The target is a DNA-binding MarR family transcriptional regulator from Actinomycetes; the sequence shown may be one domain of it.

Target sequence: MNDDPVDRLIASWDQELPEVLYPSSELTKRILVLSGLLNETTRRVLRDLELTTAEFDVIVSLRRSGTPYRQKPSDLSRSLLLSTGGTSNVTNQLVRRGLVVREPDPADGRGTQIRLTDEGIALAEKAVKASSAAHHELWAGLPDEVVEQATAALRKLQA

Starting binder, a minibinder of 85 residues: SGRPLTREEIREKFEEFVEALGKADEEEKKRLKAEFKKILRDFVRNRLAKDPELAEFFIRLLFSEIDAMEGPGNNQQFLNLLGLL

Co-folded model of the target and the binder:
Amino acid sequence: MNDDPVDRLIASWDQELPEVLYPSSELTKRILVLSGLLNETTRRVLRDLELTTAEFDVIVSLRRSGTPYRQKPSDLSRSLLLSTGGTSNVTNQLVRRGLVVREPDPADGRGTQIRLTDEGIALAEKAVKASSAAHHELWAGLPDEVVEQATAALRKLQA
Amino acid sequence: SGRPLTREEIREKFEEFVEALGKADEEEKKRLKAEFKKILRDFVRNRLAKDPELAEFFIRLLFSEIDAMEGPGNNQQFLNLLGLL
């Protein structure tokens, strides 16, 4: 774009109500817009893989937890910031698709754990690889130094 | 009507939409999403009437968030993007 969307949004506020712009306002707006672009990119990849965002979040969390790719529903809800009802609904969908199974929790006689099947592992890996490659493509036209400088700055903001 | 919605009014309609979405089957979810998208499109185009290209950019991002929704829950990025307008 000749002027990017954040430049134009800031110009609009500078004309209409400049007192809402702080020295940090550009940073905030850029982070939110970039997050939206990354989310849109991810969702395009997931649509091609016939995964919902909720399904993706669950199977990736399980894959990331390491062998045997198993977590309690309460741990998934907490990790993904989902309600217990929302986690249960997504889990039911994943069970019907053969991507996860429910197993008794040996440490909790009334509880269950959720584990990836072999098909679930394969799909989680395929989805993470595809989304990571698509995210990389958003930055691929930039010099390495620019990406490194942005990363260093963001690390300082999170400290 | 011909009067633009306020940000608070669009947020109220969004809350009604996600509540209904959480109770809907897949066919009804598609209908609910299409209906809310019409309202949202009008809101964004009116809010950014001086820059139609910018309006379409935000419509694209906001619609992507709507498409991923299943009901009440993790909708903060939609609200954050909407709040930029």

All structures, contacts and effects on binding described here were computed by a prediction model, and none was measured in a laboratory.

The first variant carried F58L/L61I/E70K/L85W. On the binder's helix 3, F58 lay against target V33, and L61 against target L37 and E40. Loop residue E70 had no steady partner, and L85, near the C-terminus, only grazed target W13. This variant came out far behind the starting design in the prediction, so the starting design stayed the running best. The model found no dependable placement for it, leaving no new contacts to read. One possible factor is the loss of a large, nonpolar ring at position 58.

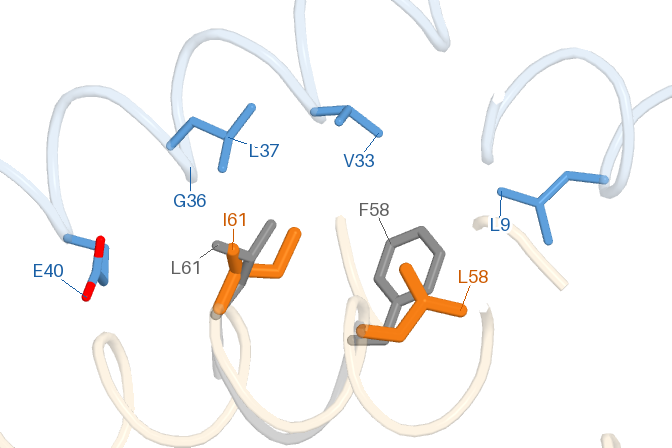
L61I and F58L near target L9, V33, G36, L37 and E40, with the old side chains gray, the new ones orange and the target's residues blue. Only one of the repeated predictions is pictured each time, with dashes for its possible hydrogen bonds; the discussion ignores those that don't recur across predictions.

The next variant, L61Y/L84R, changed L61 again together with L84, a helix 4 residue lying against target K29 and L32. The modelled interface deteriorated severely, and the starting design was kept. Again no reliable pose emerged. R84 would bring a positive charge towards K29, which may have contributed, but L61Y was not tested apart from it.

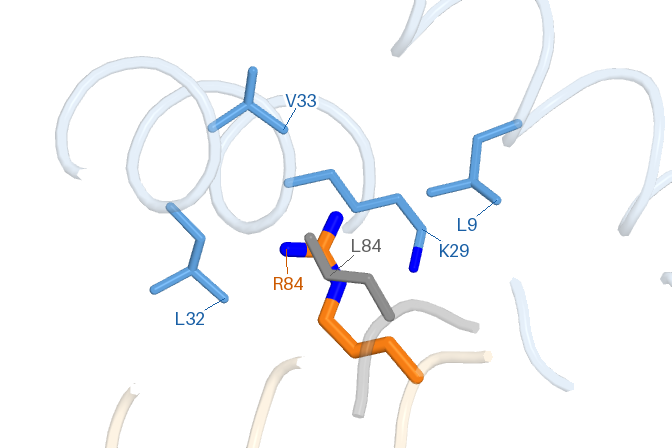
L84R laid onto the earlier design's pose, with target L9, K29, L32 and V33.

D51E/F57I/E70P/Q77H followed. Loop residue D51 formed a salt bridge with target R8; F57, on helix 3, lay against target P5, V33 and L37; E70 touched nothing steadily; and the side chain of Q77, on helix 4, hydrogen-bonded to the backbone of target L32. These replacements were together expected to reduce affinity greatly, and the running best was unchanged. No trustworthy arrangement was modelled, so the cause is open, though the smaller I57 may have covered less of the nonpolar surface.

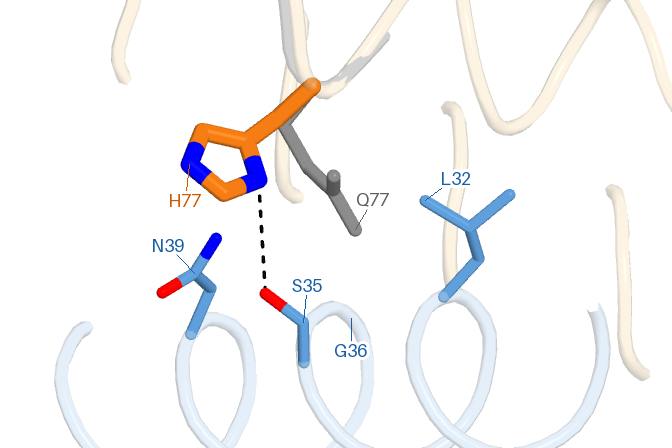
Q77H with target L32, S35, G36 and N39.

F58H/E65Q/Q77R/L85K revisited three of these positions and added E65, a helix 3 residue that hydrogen-bonded to target N39 and formed a salt bridge with target R43. In the prediction this variant too came out far behind, and it was dropped. Its contacts could not be modelled with confidence. The more polar H58 may suit the surface around V33 poorly, but the four replacements cannot be told apart.

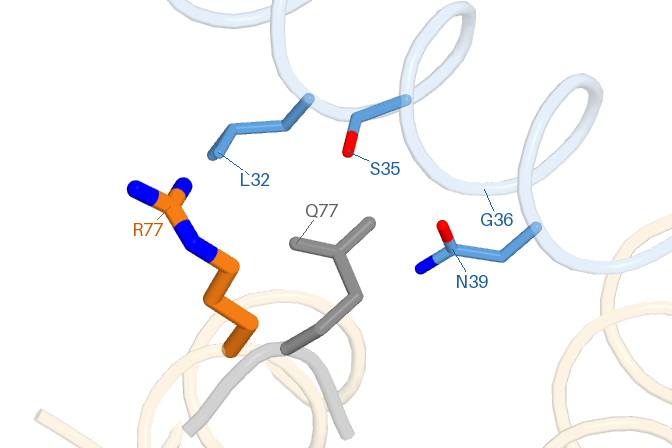
Q77R laid onto the earlier design's pose, with target L32, S35, G36 and N39.

S64N/L84M paired a helix 3 residue that lay against target E40 with the helix 4 residue beside K29 and L32. The modelled interface improved, and this variant became the running best. N64 touched E40 and R43 and hydrogen-bonded to R43, while M84 kept K29 and L32 and added a backbone hydrogen bond to target W13. Nearby, L61 reached target G36, L81 reached target L32, and D67 took up a salt bridge with R43 as E65 lost its own. The larger, polar N64 probably helped to engage R43, though the two replacements were not separated.

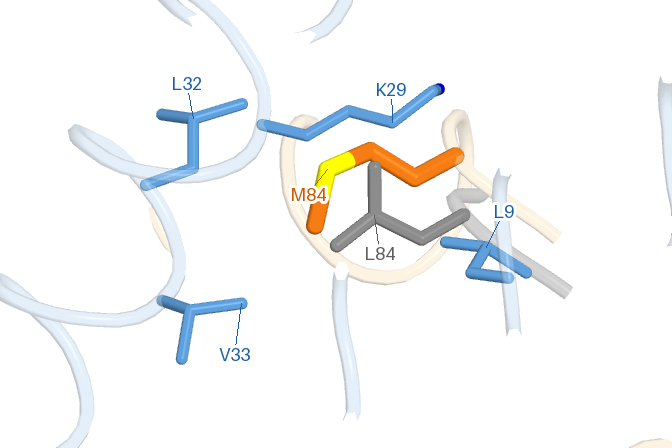
L84M with target L9, K29, L32 and V33.

I10M/E26P/P72E/M84L was then built on that design. I10, on helix 1, and P72, in a loop, had no steady target contact; E26, on helix 2, lightly touched target Q93; and M84 held the contacts just described. The variant was expected to reduce affinity, and the running best stood. L84 still covered K29 and L32 but lacked the backbone bond to W13, P26 lost its light touch, and L81 no longer met L32. These are modest losses, and the contacts do not show which replacement mattered most.

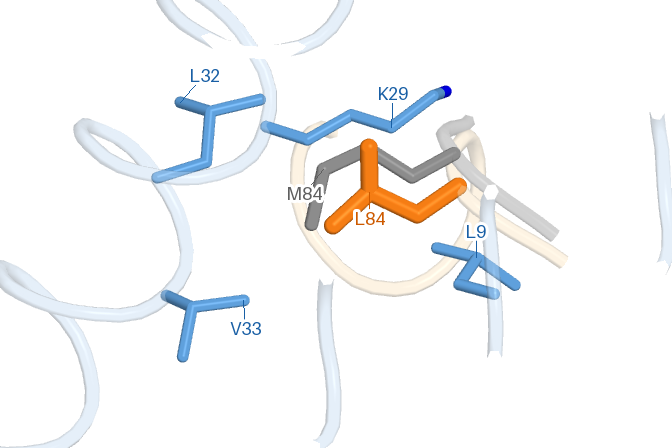
M84L with target L9, K29, L32 and V33.

R7M/L54V/A68G/E70Y came next. R7, on helix 1, grazed target W13; L54, on helix 3, covered target P5, R8 and L9; A68, on helix 3, lay against target T53; and E70 now rested on target A54. The prediction placed this variant ahead, and it became the running best. Y70 spread over T53, A54, D57 and L82 and hydrogen-bonded to D57. V54 kept only R8, M7 had no steady contact, and G68 lightly touched R43 and T53. A large aromatic side chain with a polar hydroxyl plausibly suits this mixed patch, but Y70 arrived with three other replacements.

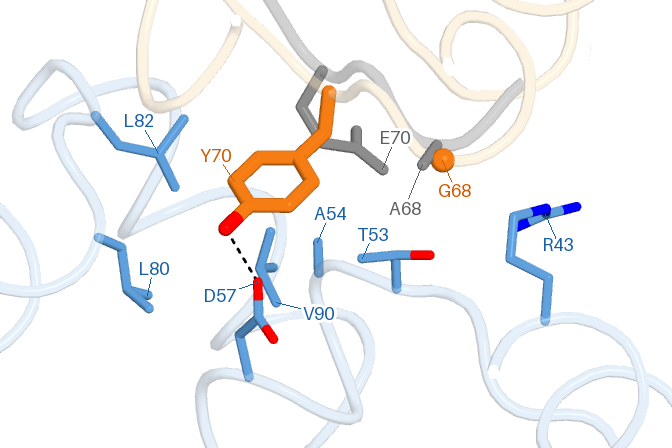
E70Y and A68G with target R43, T53, A54, D57, L80, L82 and V90.

In R60Y/N64W/M84L/L85P, R60 was the helix 3 partner of target E40, through both contact and a salt bridge. N64 hydrogen-bonded to R43 and to the backbone of N39, M84 met W13, K29 and L32, and L85 lay against L9. Affinity was predicted to fall sharply, and the variant was set aside. No dependable pose was found. Y60 carries no positive charge to offset E40, which may be part of the explanation.

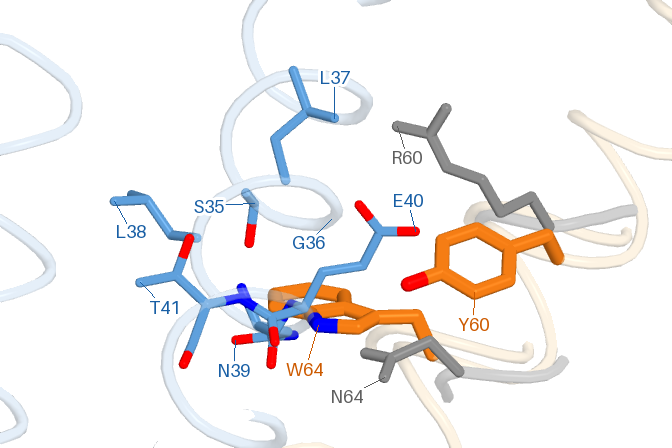
N64W and R60Y laid onto the earlier design's pose, with target S35, G36, L37, L38, N39, E40 and T41.

N64S/G68D/Y70E/Q77L altered N64, with its bonds to N39 and R43; G68, which only skimmed R43 and T53; Y70, on its patch around D57; and Q77, bonded to the backbone of L32. The computed affinity was essentially level with the running best, which was retained. D68 gained a salt bridge with R43 and a hydrogen bond to T53, and L77 lay against L32 and S35. S64 still bonded to R43, but E70 lost every steady contact, and K50 lost its salt bridge with target E16. Gains and losses may simply have offset each other.

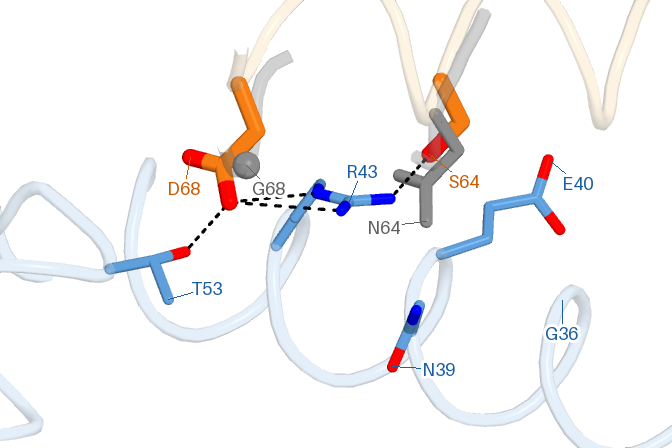
N64S and G68D with target G36, N39, E40, R43 and T53.

E26Q/E53D/R60F/L81F involved E26, lightly touching target T52; E53, the helix 3 partner of R8 in a salt bridge; R60, paired with E40; and L81, on helix 4 against L32. The modelled interface deteriorated, so the running best held. Q26 hydrogen-bonded to Q93, D53 kept its salt bridge, and F81 covered L32, V33 and G36. F60 still touched E40 but had lost the salt bridge, a likely cost of removing its charge. The wider contact of F81 did not bring the variant out ahead.

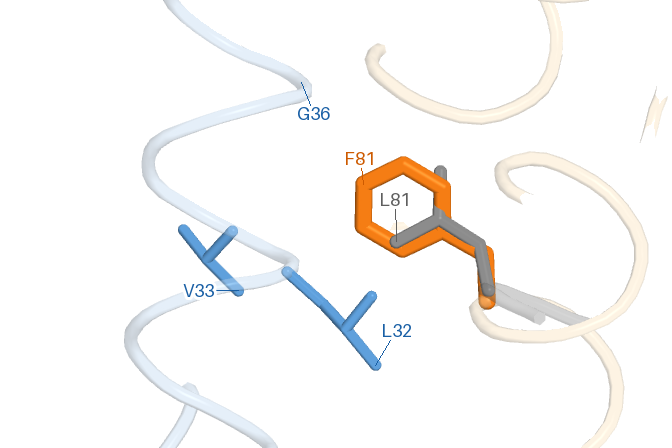
L81F with target L32, V33 and G36.

R60E/L61D/P72D/N80Q changed R60, paired with E40; L61, now lying against V33, G36, L37 and E40; P72, grazing target L81; and N80, on helix 4 against L32. This variant fell far behind in the prediction and was not carried forward. E60 and D61 both sat close to E40 with the same negative charge, so repulsion is a reasonable inference. Q80 kept L32, and D72 barely met S83. New hydrogen bonds to K29, S35 and R43 did not compensate.

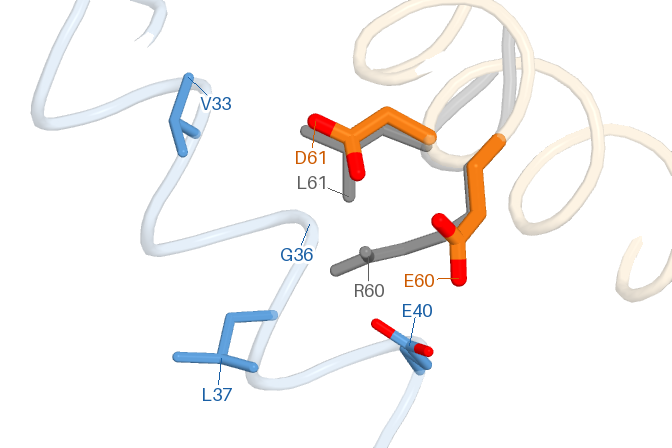
L61D and R60E with target V33, G36, L37 and E40.

F57K/F58Y replaced two neighbors on helix 3, F57 against P5 and V33, and F58 against L9 and V33. It was expected to reduce affinity by a wide margin, leaving the running best in place. K57 hydrogen-bonded to the backbone of target D3, and Y58 kept L9 but not V33. The salt bridges of K50 with E16 and E53 with R8 disappeared, and E53 came near the like-charged D3. Putting charge and polarity where two nonpolar rings had been probably weakened the contact with V33.

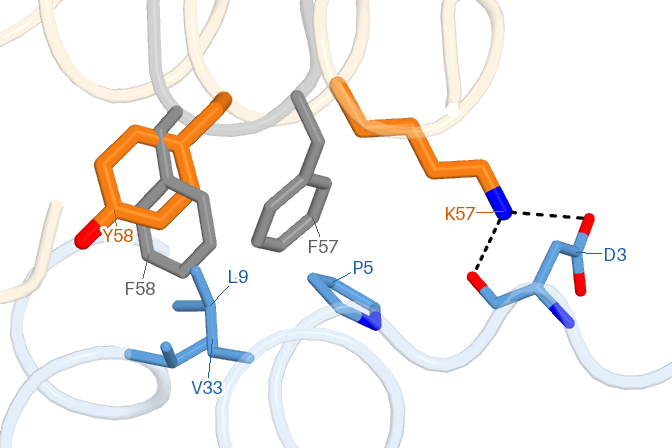
F58Y and F57K with target D3, P5, L9 and V33.

G22I/V54T/R60L/D67S drew in G22, a helix 1 residue skimming S83 and G86, and D67, a helix 3 residue touching R43 and bonding to it through its backbone. V54 lay against R8, and R60 was paired with E40. The prediction put this variant far behind, and nothing was carried forward. With no reliable pose, the individual effects stay hidden, though L60 could not have kept the charge pairing with E40.

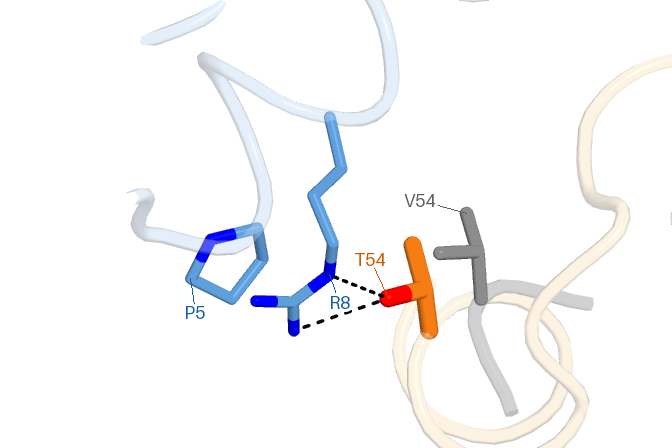
V54T with target P5 and R8.

E53L/L61F/N64Q/D67Y changed four helix 3 positions: E53, in its salt bridge with R8; L61, on the V33, G36, L37 and E40 surface; N64, bonded to N39 and R43; and D67, bonded to R43. The modelled interface worsened greatly, and the running best remained. No placement could be trusted. An uncharged L53 would forfeit the attraction to R8, but the other three replacements may matter as much.

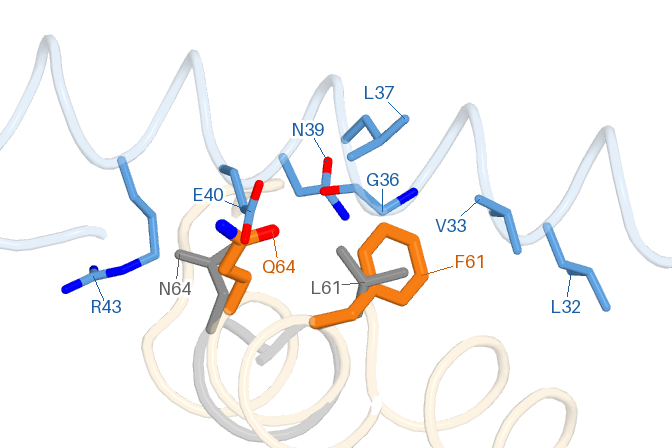
L61F and N64Q laid onto the earlier design's pose, with target L32, V33, G36, L37, N39, E40 and R43.

E53K/N64F tested two of those positions with different side chains, E53 still paired with R8 and N64 still bonded to N39 and R43. The variant came out behind in the prediction and was not kept. K53 had no steady partner, as might be expected when one positive charge faces another. F64 lay against E40, R43 and R44 and bonded to R43 through its backbone, but the bond to N39 was gone and D67 lost its contacts with R43.

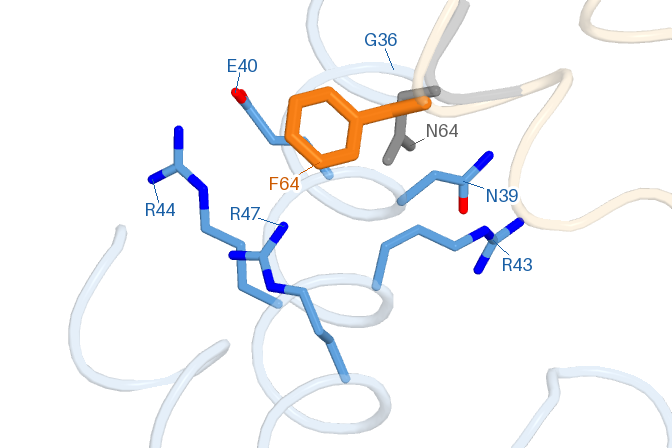
N64F with target G36, N39, E40, R43, R44 and R47.

K23E/D42E/V54L/Q77L combined K23, on helix 1, and D42, on helix 2, neither with a steady contact, with V54, against R8, and Q77, bonded to the backbone of L32. It was expected to enhance affinity and became the running best. E23 hydrogen-bonded to S83, L54 covered P5, R8 and L9, and L77 lay against L32 and S35; E42 still touched nothing. The longer L54 and nonpolar L77 plausibly added useful contact, but their shares cannot be divided.

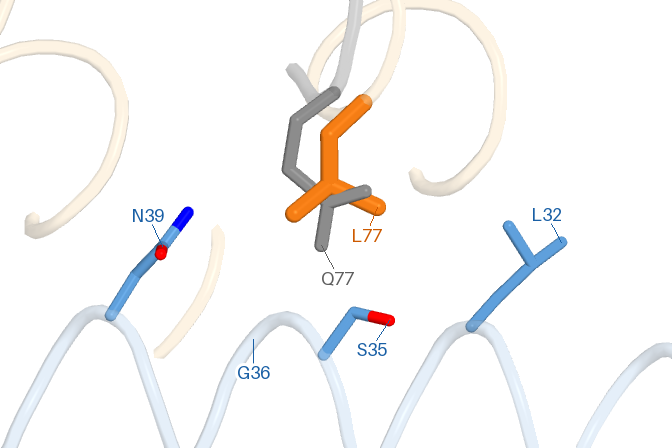
Q77L with target L32, S35, G36 and N39.

E26P/F57H/Y70E/M84Q changed E26, resting on Q93; F57, against P5 and V33; Y70, over T53, A54, D57, L80 and L82 with its bond to D57; and M84, meeting W13, K29 and L32. Predicted affinity dropped heavily, and the running best was kept. H57 retained only P5, E70 only brushed A54, and P26 touched nothing steadily. Q84 bonded to K29 and kept W13 and L32. L61 also lost V33 and L37, so less nonpolar contact is a plausible common thread.

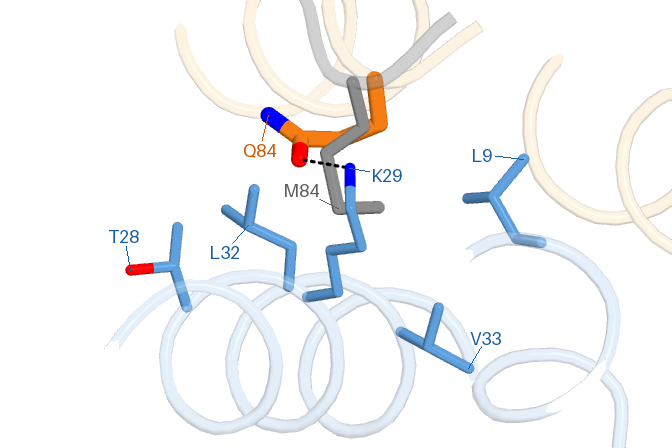
M84Q with target L9, T28, K29, L32 and V33.

E26Q/D51L/N64I/L85A altered E26, on Q93; D51, in its salt bridge with R8; N64, bonded to the backbone of N39 and touching E40 and R43; and L85, skimming L9 and W13. This variant also came out far behind in the prediction and was not adopted. L51 merely grazed target S12, I64 touched N39, E40 and R43 without a hydrogen bond, and A85 had no steady contact. K50 lost E16, and F58 lost V33. Removing the charge of D51 may have loosened the hold on R8.

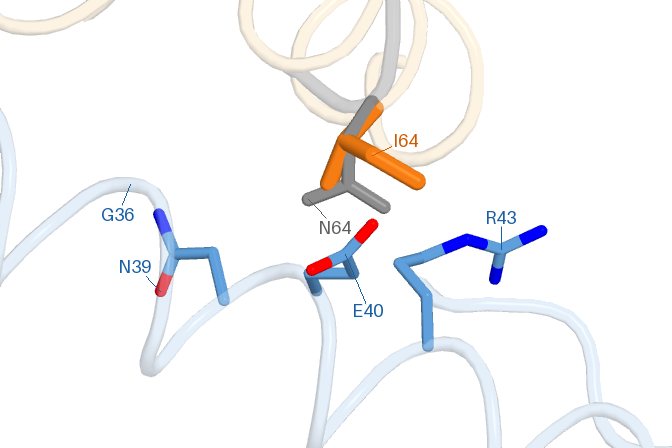
N64I with target G36, N39, E40 and R43.

The overall best was the K23E/D42E/V54L/Q77L variant, predicted to bind far better than the starting design: SGRPLTMEEIREKFEEFVEALGEADEEEKKRLKAEFKKILREFVRNRLAKDPELAEFFIRLLFNEIDGMYGPGNNQLFLNLLGML

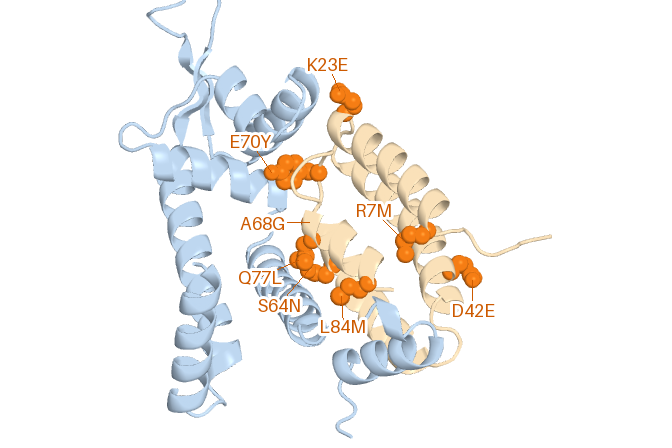
The whole complex, with the target pale blue, the binder pale orange and the side chains that differ from the start as orange spheres.

The predictions favor a binder whose helix 3 carries most of the interface. F57, F58 and L61 face P5, L9, V33, G36 and L37, and each seems to need its present nonpolar side chain: every replacement tried there belonged to a variant that came out far behind, although always in company. Position 54 tolerated both L and V, with L covering more of the target.

Charges around this nonpolar center should oppose those of the target. D51 and E53 suit R8, K50 suits E16, and R60 suits E40; no variant that changed D51, E53 or R60 came out ahead. N64 suits the polar stretch from N39 to R43, and S was possibly tolerated there, whereas W, Q, F and I appeared only in variants that lost ground.

On helix 4, the surface around K29 and L32 favors nonpolar L77, L81 and M84. H or R at 77, and R or Q at 84, appeared only in variants that fell far behind. Y70 suits the patch around A54 and D57, although one variant with E70 stayed level. The main things to avoid are negative charge beside E40, positive charge beside R8 and polar replacements in the nonpolar center. Because all the replacements were tested in groups, these remain leanings rather than proven rules.